Student: The target is an archaeal cupin domain-containing protein: MGFKAVPYTDVELENVTEEGAEGAKIRWLISKKDQATRFAMRYFEIAEGGHSPLHTHPWEHEVFVMKGKCKVVCDGEESVLTEGGVIFVPENTKHNFQNIGEGELHFICVVPMMD

The starting binder is a nanobody: EVQLQESGGGLVQAGGSLRLSCAASGSTLGLYMVGWYRQAPGKQREVVAVITRSGKAHYVDSVKGRFTISRDNAKNTVYLQMNSLKPEDTAVYYCNVYDDDGHMIIEWGKGTLVTVSS

Predicted starting complex, target first:
Amino acid sequence: MGFKAVPYTDVELENVTEEGAEGAKIRWLISKKDQATRFAMRYFEIAEGGHSPLHTHPWEHEVFVMKGKCKVVCDGEESVLTEGGVIFVPENTKHNFQNIGEGELHFICVVPMMD
Amino acid sequence: EVQLQESGGGLVQAGGSLRLSCAASGSTLGLYMVGWYRQAPGKQREVVAVITRSGKAHYVDSVKGRFTISRDNAKNTVYLQMNSLKPEDTAVYYCNVYDDDGHMIIEWGKGTLVTVSS
Repeated sequence: MGFKAVPYTDVELENVTEEGAEGAKIRWLISKKDQATRFAMRYFEIAEGGHSPLHTHPWEHEVFVMKGKCKVVCDGEESVLTEGGVIFVPENTKHNFQNIGEGELHFICVVPMMD
Repeated sequence: EVQLQESGGGLVQAGGSLRLSCAASGSTLGLYMVGWYRQAPGKQREVVAVITRSGKAHYVDSVKGRFTISRDNAKNTVYLQMNSLKPEDTAVYYCNVYDDDGHMIIEWGKGTLVTVSS
């Protein structure tokens, strides 16, 4: 697998099964399956009232809000972003992304490969 | 499916040491990035350390220099050596494995209690 150029809607939409997620789905836009070695690019779709897990981990997130209204919580600080919003979540911080709007929340999330 | 069991928890005085073990069955731990998390009473689980498939370790600042994560793939086990323990290290400790990409947790252990008294 080398060069990839497809509409994001061609990439399979999967349920997020990690404990603590609610109403969350993911498309692995660019990942290890594509032989990417440095970053994974994910597309999240979060249902109305849904959210990602409230958790910590030893990698950062780079986030771009595509659609909807996102409340991000990071180590007790809160911000609300809509389309065009950007979010940086440092490693080891306690965070989640919450859909506080009507309809779906969509965002792109880039994370580093850990090896 | 991989299943995880922690051991080695207990009561220890401040300044003491404990070694936690995370033993796997149903799959080979060498296929996974593995983490140690902890949960203090009334709090969410928080990462402590992670070891990648290649053996690269990552630590939160609060445990750097005191804790060491290691893996022994021949024994299908990951360890957390905890030195210079403090009362704030008191928690239930859980190990976990991540998915193939290394960013989604797919299995937790059952936990082992560590209590550090002053």

How does it sit?

Tutor: All structures and binding outcomes here are computed rather than measured. Numbering runs sequentially along each chain. The binder's CDR3 lies against target strand residues including Trp28 and Val111, CDR2 meets the target's tail at Met114 and Asp115, and the framework grips the target loop around Thr56. This design is our first baseline.

Student: Consider p.His58Tyr/p.Tyr98Leu. His58 in CDR2 rests on target Pro58 and Met114, and Tyr98 in CDR3 on target Trp59. Does this raise, lower or preserve binding?

Tutor: It raises predicted binding and becomes the baseline. Both keep their packing, and Tyr58 adds a hydrogen bond to the target's Met114 backbone. That may help, though the substitutions share credit.

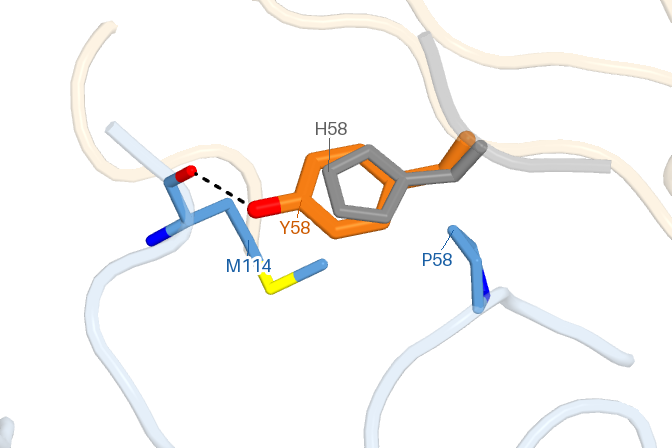
Binder p.His58Tyr beside Pro58 and Met114, with the old side chain gray, the new orange and target residues blue. Only one of the repeated predictions is pictured each time, with dashes for its possible hydrogen bonds; only those that persist from model to model count as bonds in the text.

Student: Thr52 in CDR2 touches target Met114 and hydrogen-bonds to target Asp115, while Ile105 in CDR3 holds target Glu18 by packing and a backbone bond. Is p.Thr52Ser/p.Ile105Val stronger or weaker than the baseline?

Tutor: Much weaker, as predicted, with no reliable pose. Each side chain loses a carbon, perhaps loosening the fit.

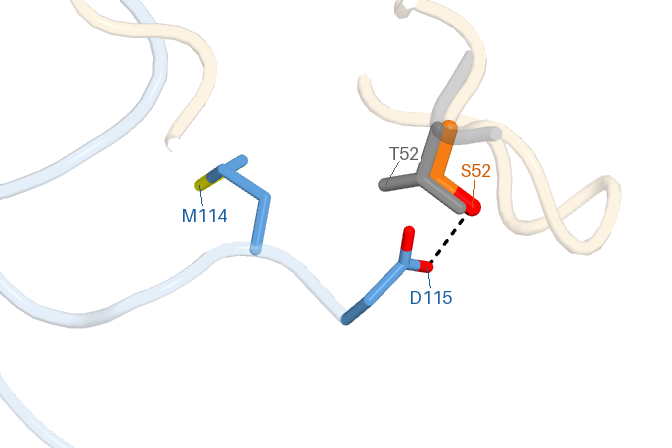
Binder p.Thr52Ser near target Met114 and Asp115.

Student: Is p.Tyr58Phe/p.Tyr59Trp favourable? Tyr58 has that new bond, and its neighbour Tyr59 grazes target Asn92.

Tutor: No, the prediction is unfavourable. Trp59 remains peripheral, and Phe58 packs but cannot bond to target Met114, suggesting the hydroxyl matters.

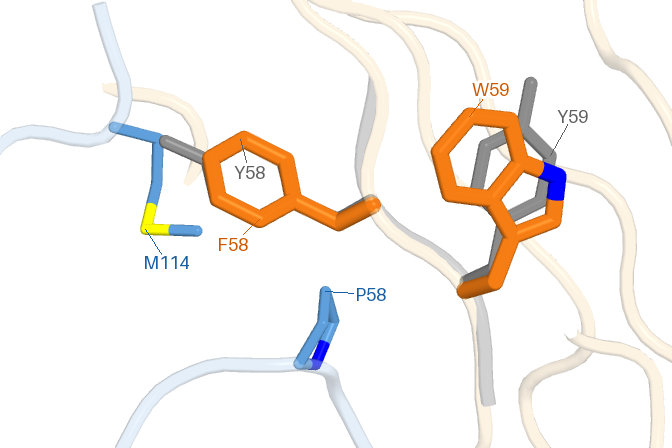
Binder p.Tyr58Phe/p.Tyr59Trp with target Pro58 and Met114.

Student: Say whether p.Tyr58Phe/p.Tyr59Ala/p.Asp101Ala hurts or helps. Besides those tyrosines, it replaces CDR3's Asp101, which brushes target Trp28, Ser31, Lys32 and the tail.

Tutor: It hurts predicted binding badly. Phe58 loses both the bond and its contact with target Pro58, and the alanines offer little in return.

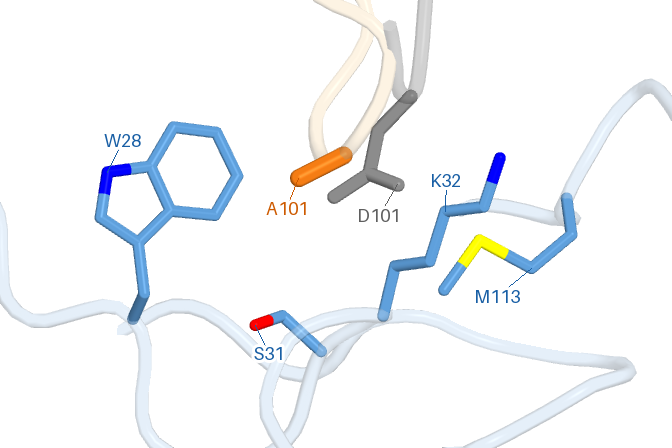
Binder p.Asp101Ala with target Trp28, Ser31, Lys32 and Met113.

Student: Consider p.Thr52Glu/p.Tyr58Asp/p.Gly102Leu. Thr52 and Tyr58 hold the target's tail, and Gly102 in CDR3 skims target Trp59. Which way does binding move?

Tutor: Sharply down in the prediction, and the pose is uncertain. New negative charges near target Asp115 could be repelled.

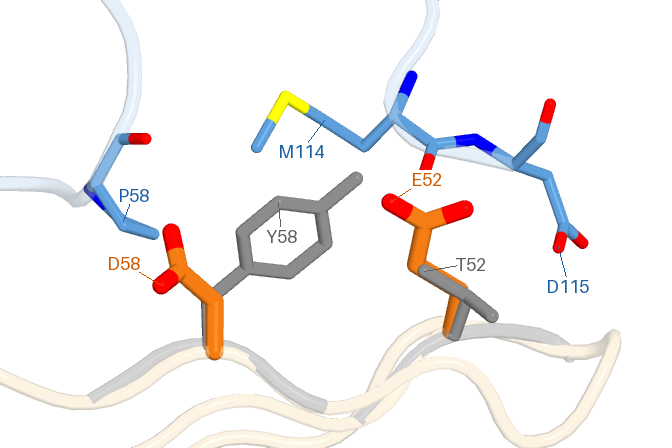
Binder p.Thr52Glu/p.Tyr58Asp laid onto the earlier pose, with target Pro58, Met114 and Asp115.

Student: Ser54 in CDR2 bonds to target Asp115 through side chain and backbone, and Asp101 lightly touches the target around Lys32. Is p.Ser54Thr/p.Asp101Ser stronger or weaker?

Tutor: Far weaker, computationally. Ser101 gains a backbone bond to target Met114, but Thr54 loses its own to target Asp115. The binder also shifts and releases target Thr56, which probably outweighs the gains.

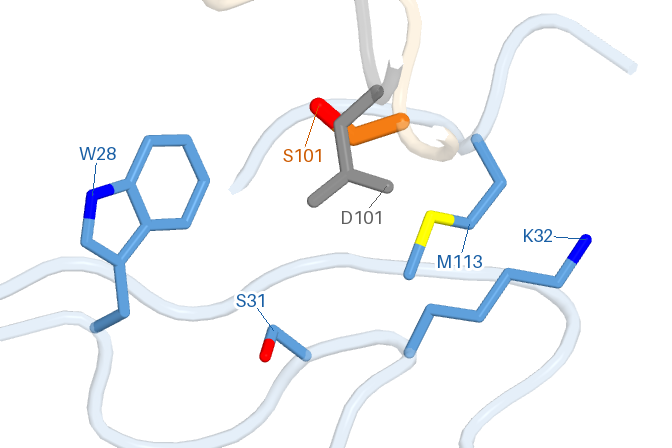
Binder p.Asp101Ser with target Trp28, Ser31, Lys32 and Met113.

Student: Is p.Tyr58Lys/p.His103Tyr favourable? Tyr58 bonds to target Met114. His103 in CDR3 sits against target Trp59, Val111 and Met113 and bonds to the target's Pro112 backbone.

Tutor: No, it is predicted to be strongly unfavourable. Lys58 trades its bond for a salt bridge with target Glu91, Tyr103 gains contacts, and binder Asp100 loses its salt bridge with target Lys32. The contacts don't explain so large a drop.

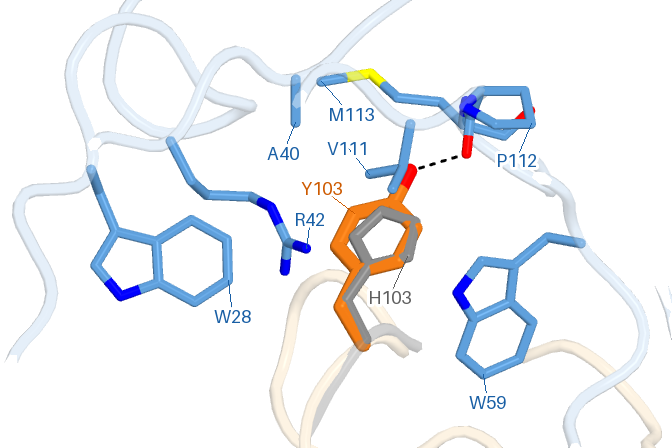
Binder p.His103Tyr among target Trp28, Ala40, Arg42, Trp59, Val111, Pro112 and Met113.

Student: Leu98 and His103 both touch target Trp59, and Met104 in CDR3 covers target Val16 and Trp28. Does p.Leu98Tyr/p.His103Phe/p.Met104Ala hurt or help?

Tutor: It hurts predicted binding. Tyr98 keeps its contact and Phe103 packs more widely, but Ala104 abandons that hydrophobic patch, a plausible cost.

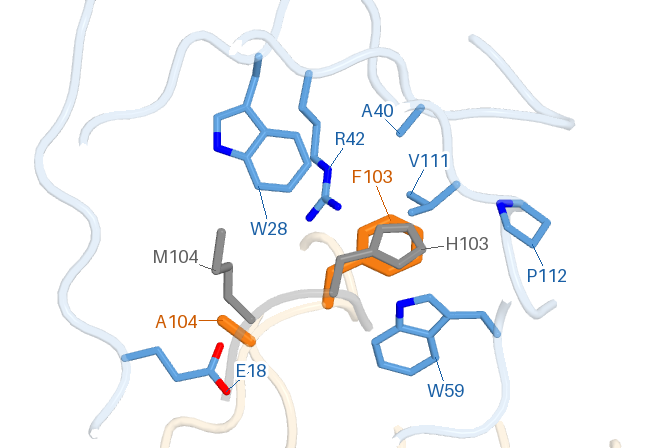
Binder p.His103Phe/p.Met104Ala with target Glu18, Trp28, Ala40, Arg42, Trp59, Val111 and Pro112.

Student: Consider p.Arg53Trp/p.His103Phe. Arg53 in CDR2 lies near the likewise positive target Lys32, and His103 bonds to target Pro112. What happens to binding?

Tutor: Predicted binding rises, and this becomes the baseline. Trp53 leans on target Asp115. Phe103 gives up the bond but adds packing on target Trp28 and Pro112. Relieved repulsion and a better hydrophobic fit may both contribute.

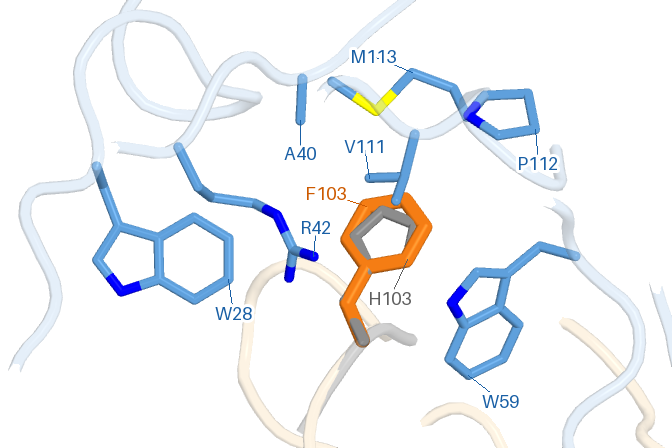
Binder p.His103Phe among target Trp28, Ala40, Arg42, Trp59, Val111, Pro112 and Met113.

Student: Is p.Thr52Leu/p.Tyr58Thr/p.Leu98Ile stronger or weaker? Thr52 and Tyr58 bond to the target's tail, and Leu98 touches target Trp59.

Tutor: Much weaker by prediction, without a dependable pose. Leu52 lacks a hydroxyl and Thr58 is short, so both bonds may be lost.

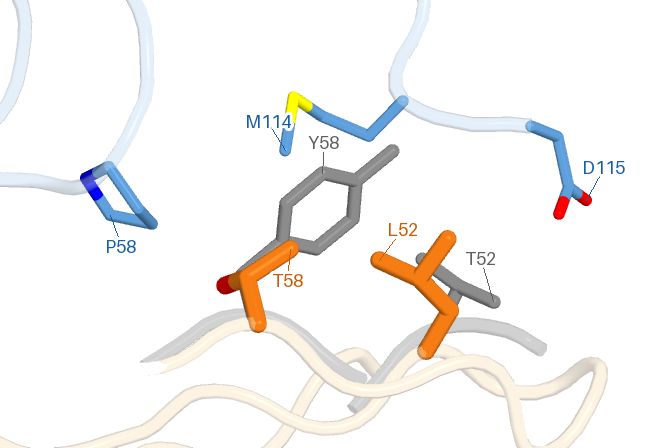
Binder p.Thr52Leu/p.Tyr58Thr with target Pro58, Met114 and Asp115.

Student: Is p.Thr52Gly/p.Phe103Tyr favourable? Thr52 holds target Met114 and Asp115, and Phe103 nestles among target Trp28, Trp59 and Val111.

Tutor: No, the modelled loss is large. Tyr103 adds bonds to the target's backbone from Pro112 to Met114, but Gly52 scarcely reaches target Asp115. Those bonds apparently cannot replace the threonine, or the buried hydroxyl carries its own cost.

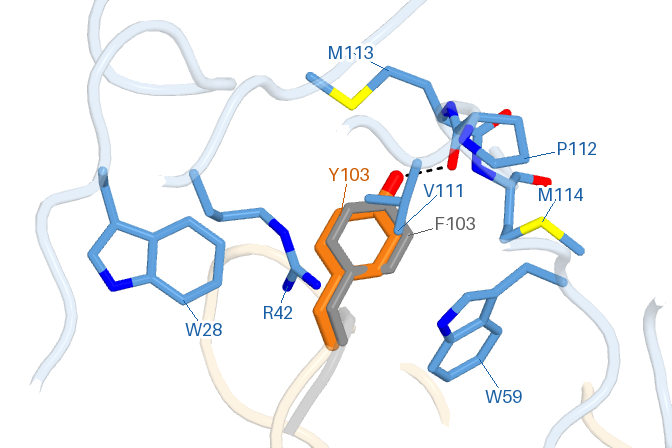
Binder p.Phe103Tyr among target Trp28, Arg42, Trp59, Val111, Pro112, Met113 and Met114.

Student: Trp53 rests on target Asp115, and Ile105 on target Glu18. Does p.Trp53His/p.Ile105Gln hurt or help?

Tutor: It hurts greatly in the prediction, leaving no trustworthy pose. Both replacements are more polar and may pack less well.

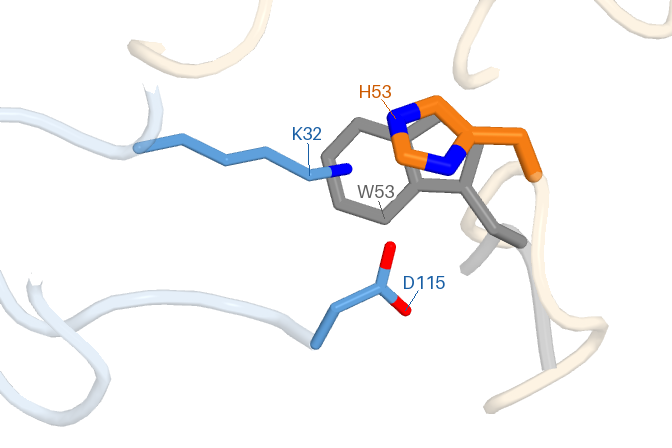
Binder p.Trp53His near target Lys32 and Asp115.

Student: Consider p.Tyr58Phe/p.Ile105Arg, at the residues bonding to target Met114 and Glu18. Does binding rise, fall or hold?

Tutor: Predicted binding falls steeply, with no settled pose. Any attraction between arginine and target Glu18 seems insufficient, and the hydroxyl at 58 is gone again.

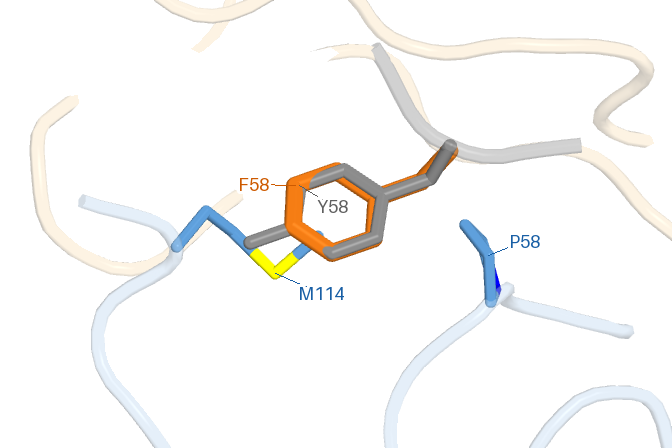
Binder p.Tyr58Phe with target Pro58 and Met114.

Student: Thr28 in CDR1 has no lasting contact, Asp101 now touches target Trp28 and bonds to target Ser31, and Ile105 holds target Glu18. Is p.Thr28Ser/p.Asp101His/p.Ile105Val stronger or weaker?

Tutor: Stronger, as predicted, so it becomes the baseline. Ser28 stays clear, Val105 retains its contacts, and His101 packs on target Trp28 and Lys33. Its ring may help, though its effect isn't isolated. Valine's tolerance here points toward Ser52 as the problem in round two.

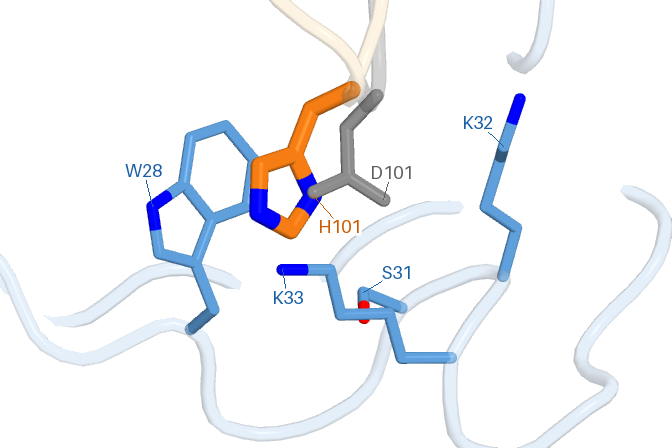
Binder p.Asp101His with target Trp28, Ser31, Lys32 and Lys33.

Student: Is p.Tyr58Phe/p.Gly102Tyr favourable? Tyr58 bonds to target Met114, and Gly102 just reaches target Trp59.

Tutor: No, it is computed to be very unfavourable. Phe58 loses that bond, Tyr102 finds no stable partner, and binder Ser54 and Asp100 lose backbone bonds. The loop may need glycine's flexibility.

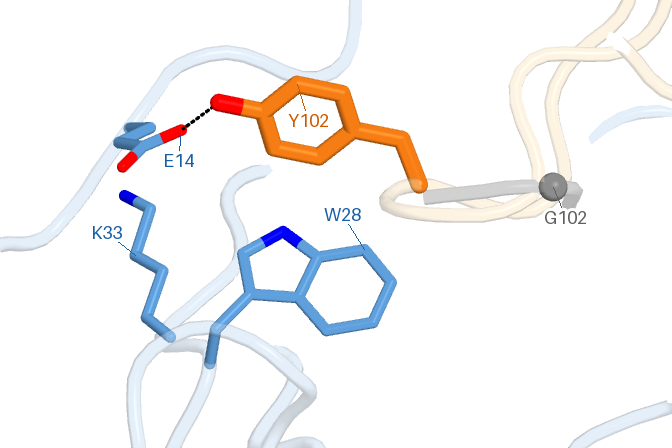
Binder p.Gly102Tyr with target Glu14, Trp28 and Lys33, the old binder laid onto the new pose.

Student: Asp100 in CDR3 makes a backbone bond to target Lys32 and a salt bridge with target Lys33, and His101 touches target Trp28 and Lys33. Does p.Asp100Ser/p.His101Leu hurt or help?

Tutor: It hurts predicted binding considerably. Leu101 still packs and Ser100 keeps the backbone bond, so the missing salt bridge is a likely cause.

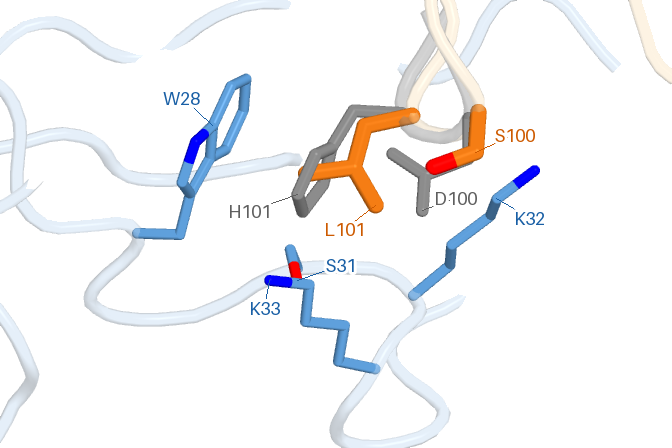
Binder p.Asp100Ser/p.His101Leu with target Trp28, Ser31, Lys32 and Lys33.

Student: Consider p.Ser54Gly/p.Tyr59Arg/p.Asp99Val. Ser54 bonds to target Asp115, while Tyr59 and CDR3's Asp99 graze target Asn92 and Trp28 respectively. How does binding respond?

Tutor: It drops far in the prediction, and the pose is unresolved. Losing serine's hydroxyl could contribute, but the causes can't be separated.

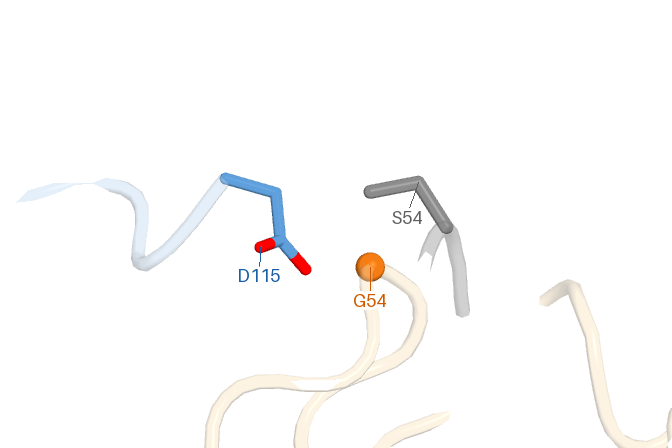
Binder p.Ser54Gly beside target Asp115.

Student: Tyr58 lies on target Pro58 and Met114, and Phe103 between target Trp28 and Trp59. Is p.Tyr58Leu/p.Phe103Met stronger or weaker?

Tutor: Far weaker, by prediction, with no convincing pose. Hydrophobicity alone may not replace two flat rings and a hydroxyl.

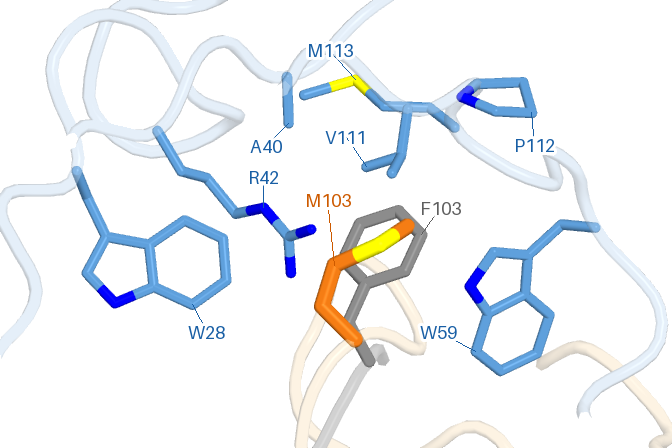
Binder p.Phe103Met among target Trp28, Ala40, Arg42, Trp59, Val111, Pro112 and Met113.

Student: Which design is best overall?

Tutor: The one carrying p.Thr28Ser/p.Arg53Trp/p.His58Tyr/p.Tyr98Leu/p.Asp101His/p.His103Phe/p.Ile105Val, with a confidently modelled interface and predicted binding far above the start: EVQLQESGGGLVQAGGSLRLSCAASGSSLGLYMVGWYRQAPGKQREVVAVITWSGKAYYVDSVKGRFTISRDNAKNTVYLQMNSLKPEDTAVYYCNVLDDHGFMVIEWGKGTLVTVSS

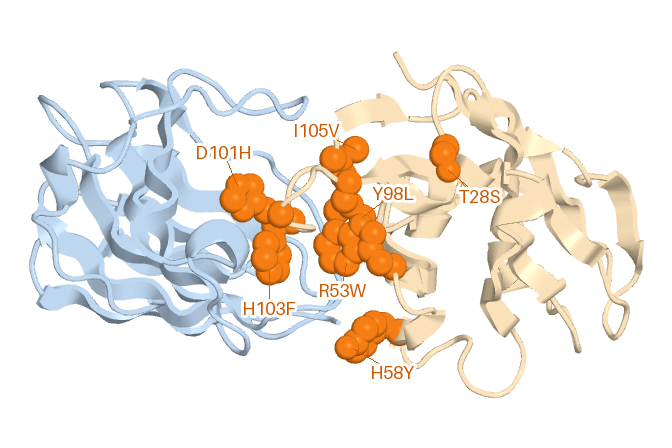
The final complex, target pale blue and binder pale orange, with side chains changed from the start as orange spheres.

Student: What does this target want from a binder?

Tutor: Substitutions came in groups, so individual preferences are inferences. At the target's tail, the predictions favour hydroxyl-bearing Thr52, Ser54 and Tyr58 for hydrogen bonds, with bulky, uncharged Trp53 alongside. In CDR3, they favour Phe103 and Met104 on the hydrophobic surface around target Trp28, Asp100 and His101 by the target's lysines, glycine at 102, and a branched hydrophobic residue at 105 against target Glu18. Binder Tyr37 and Val47 should keep their hold on target Thr56.

They disfavour stripping those hydroxyls, putting acids near target Asp115, shrinking Met104, neutralising Asp100, or placing long polar side chains at 105. Extra contacts elsewhere do not reliably make up for losing these anchors.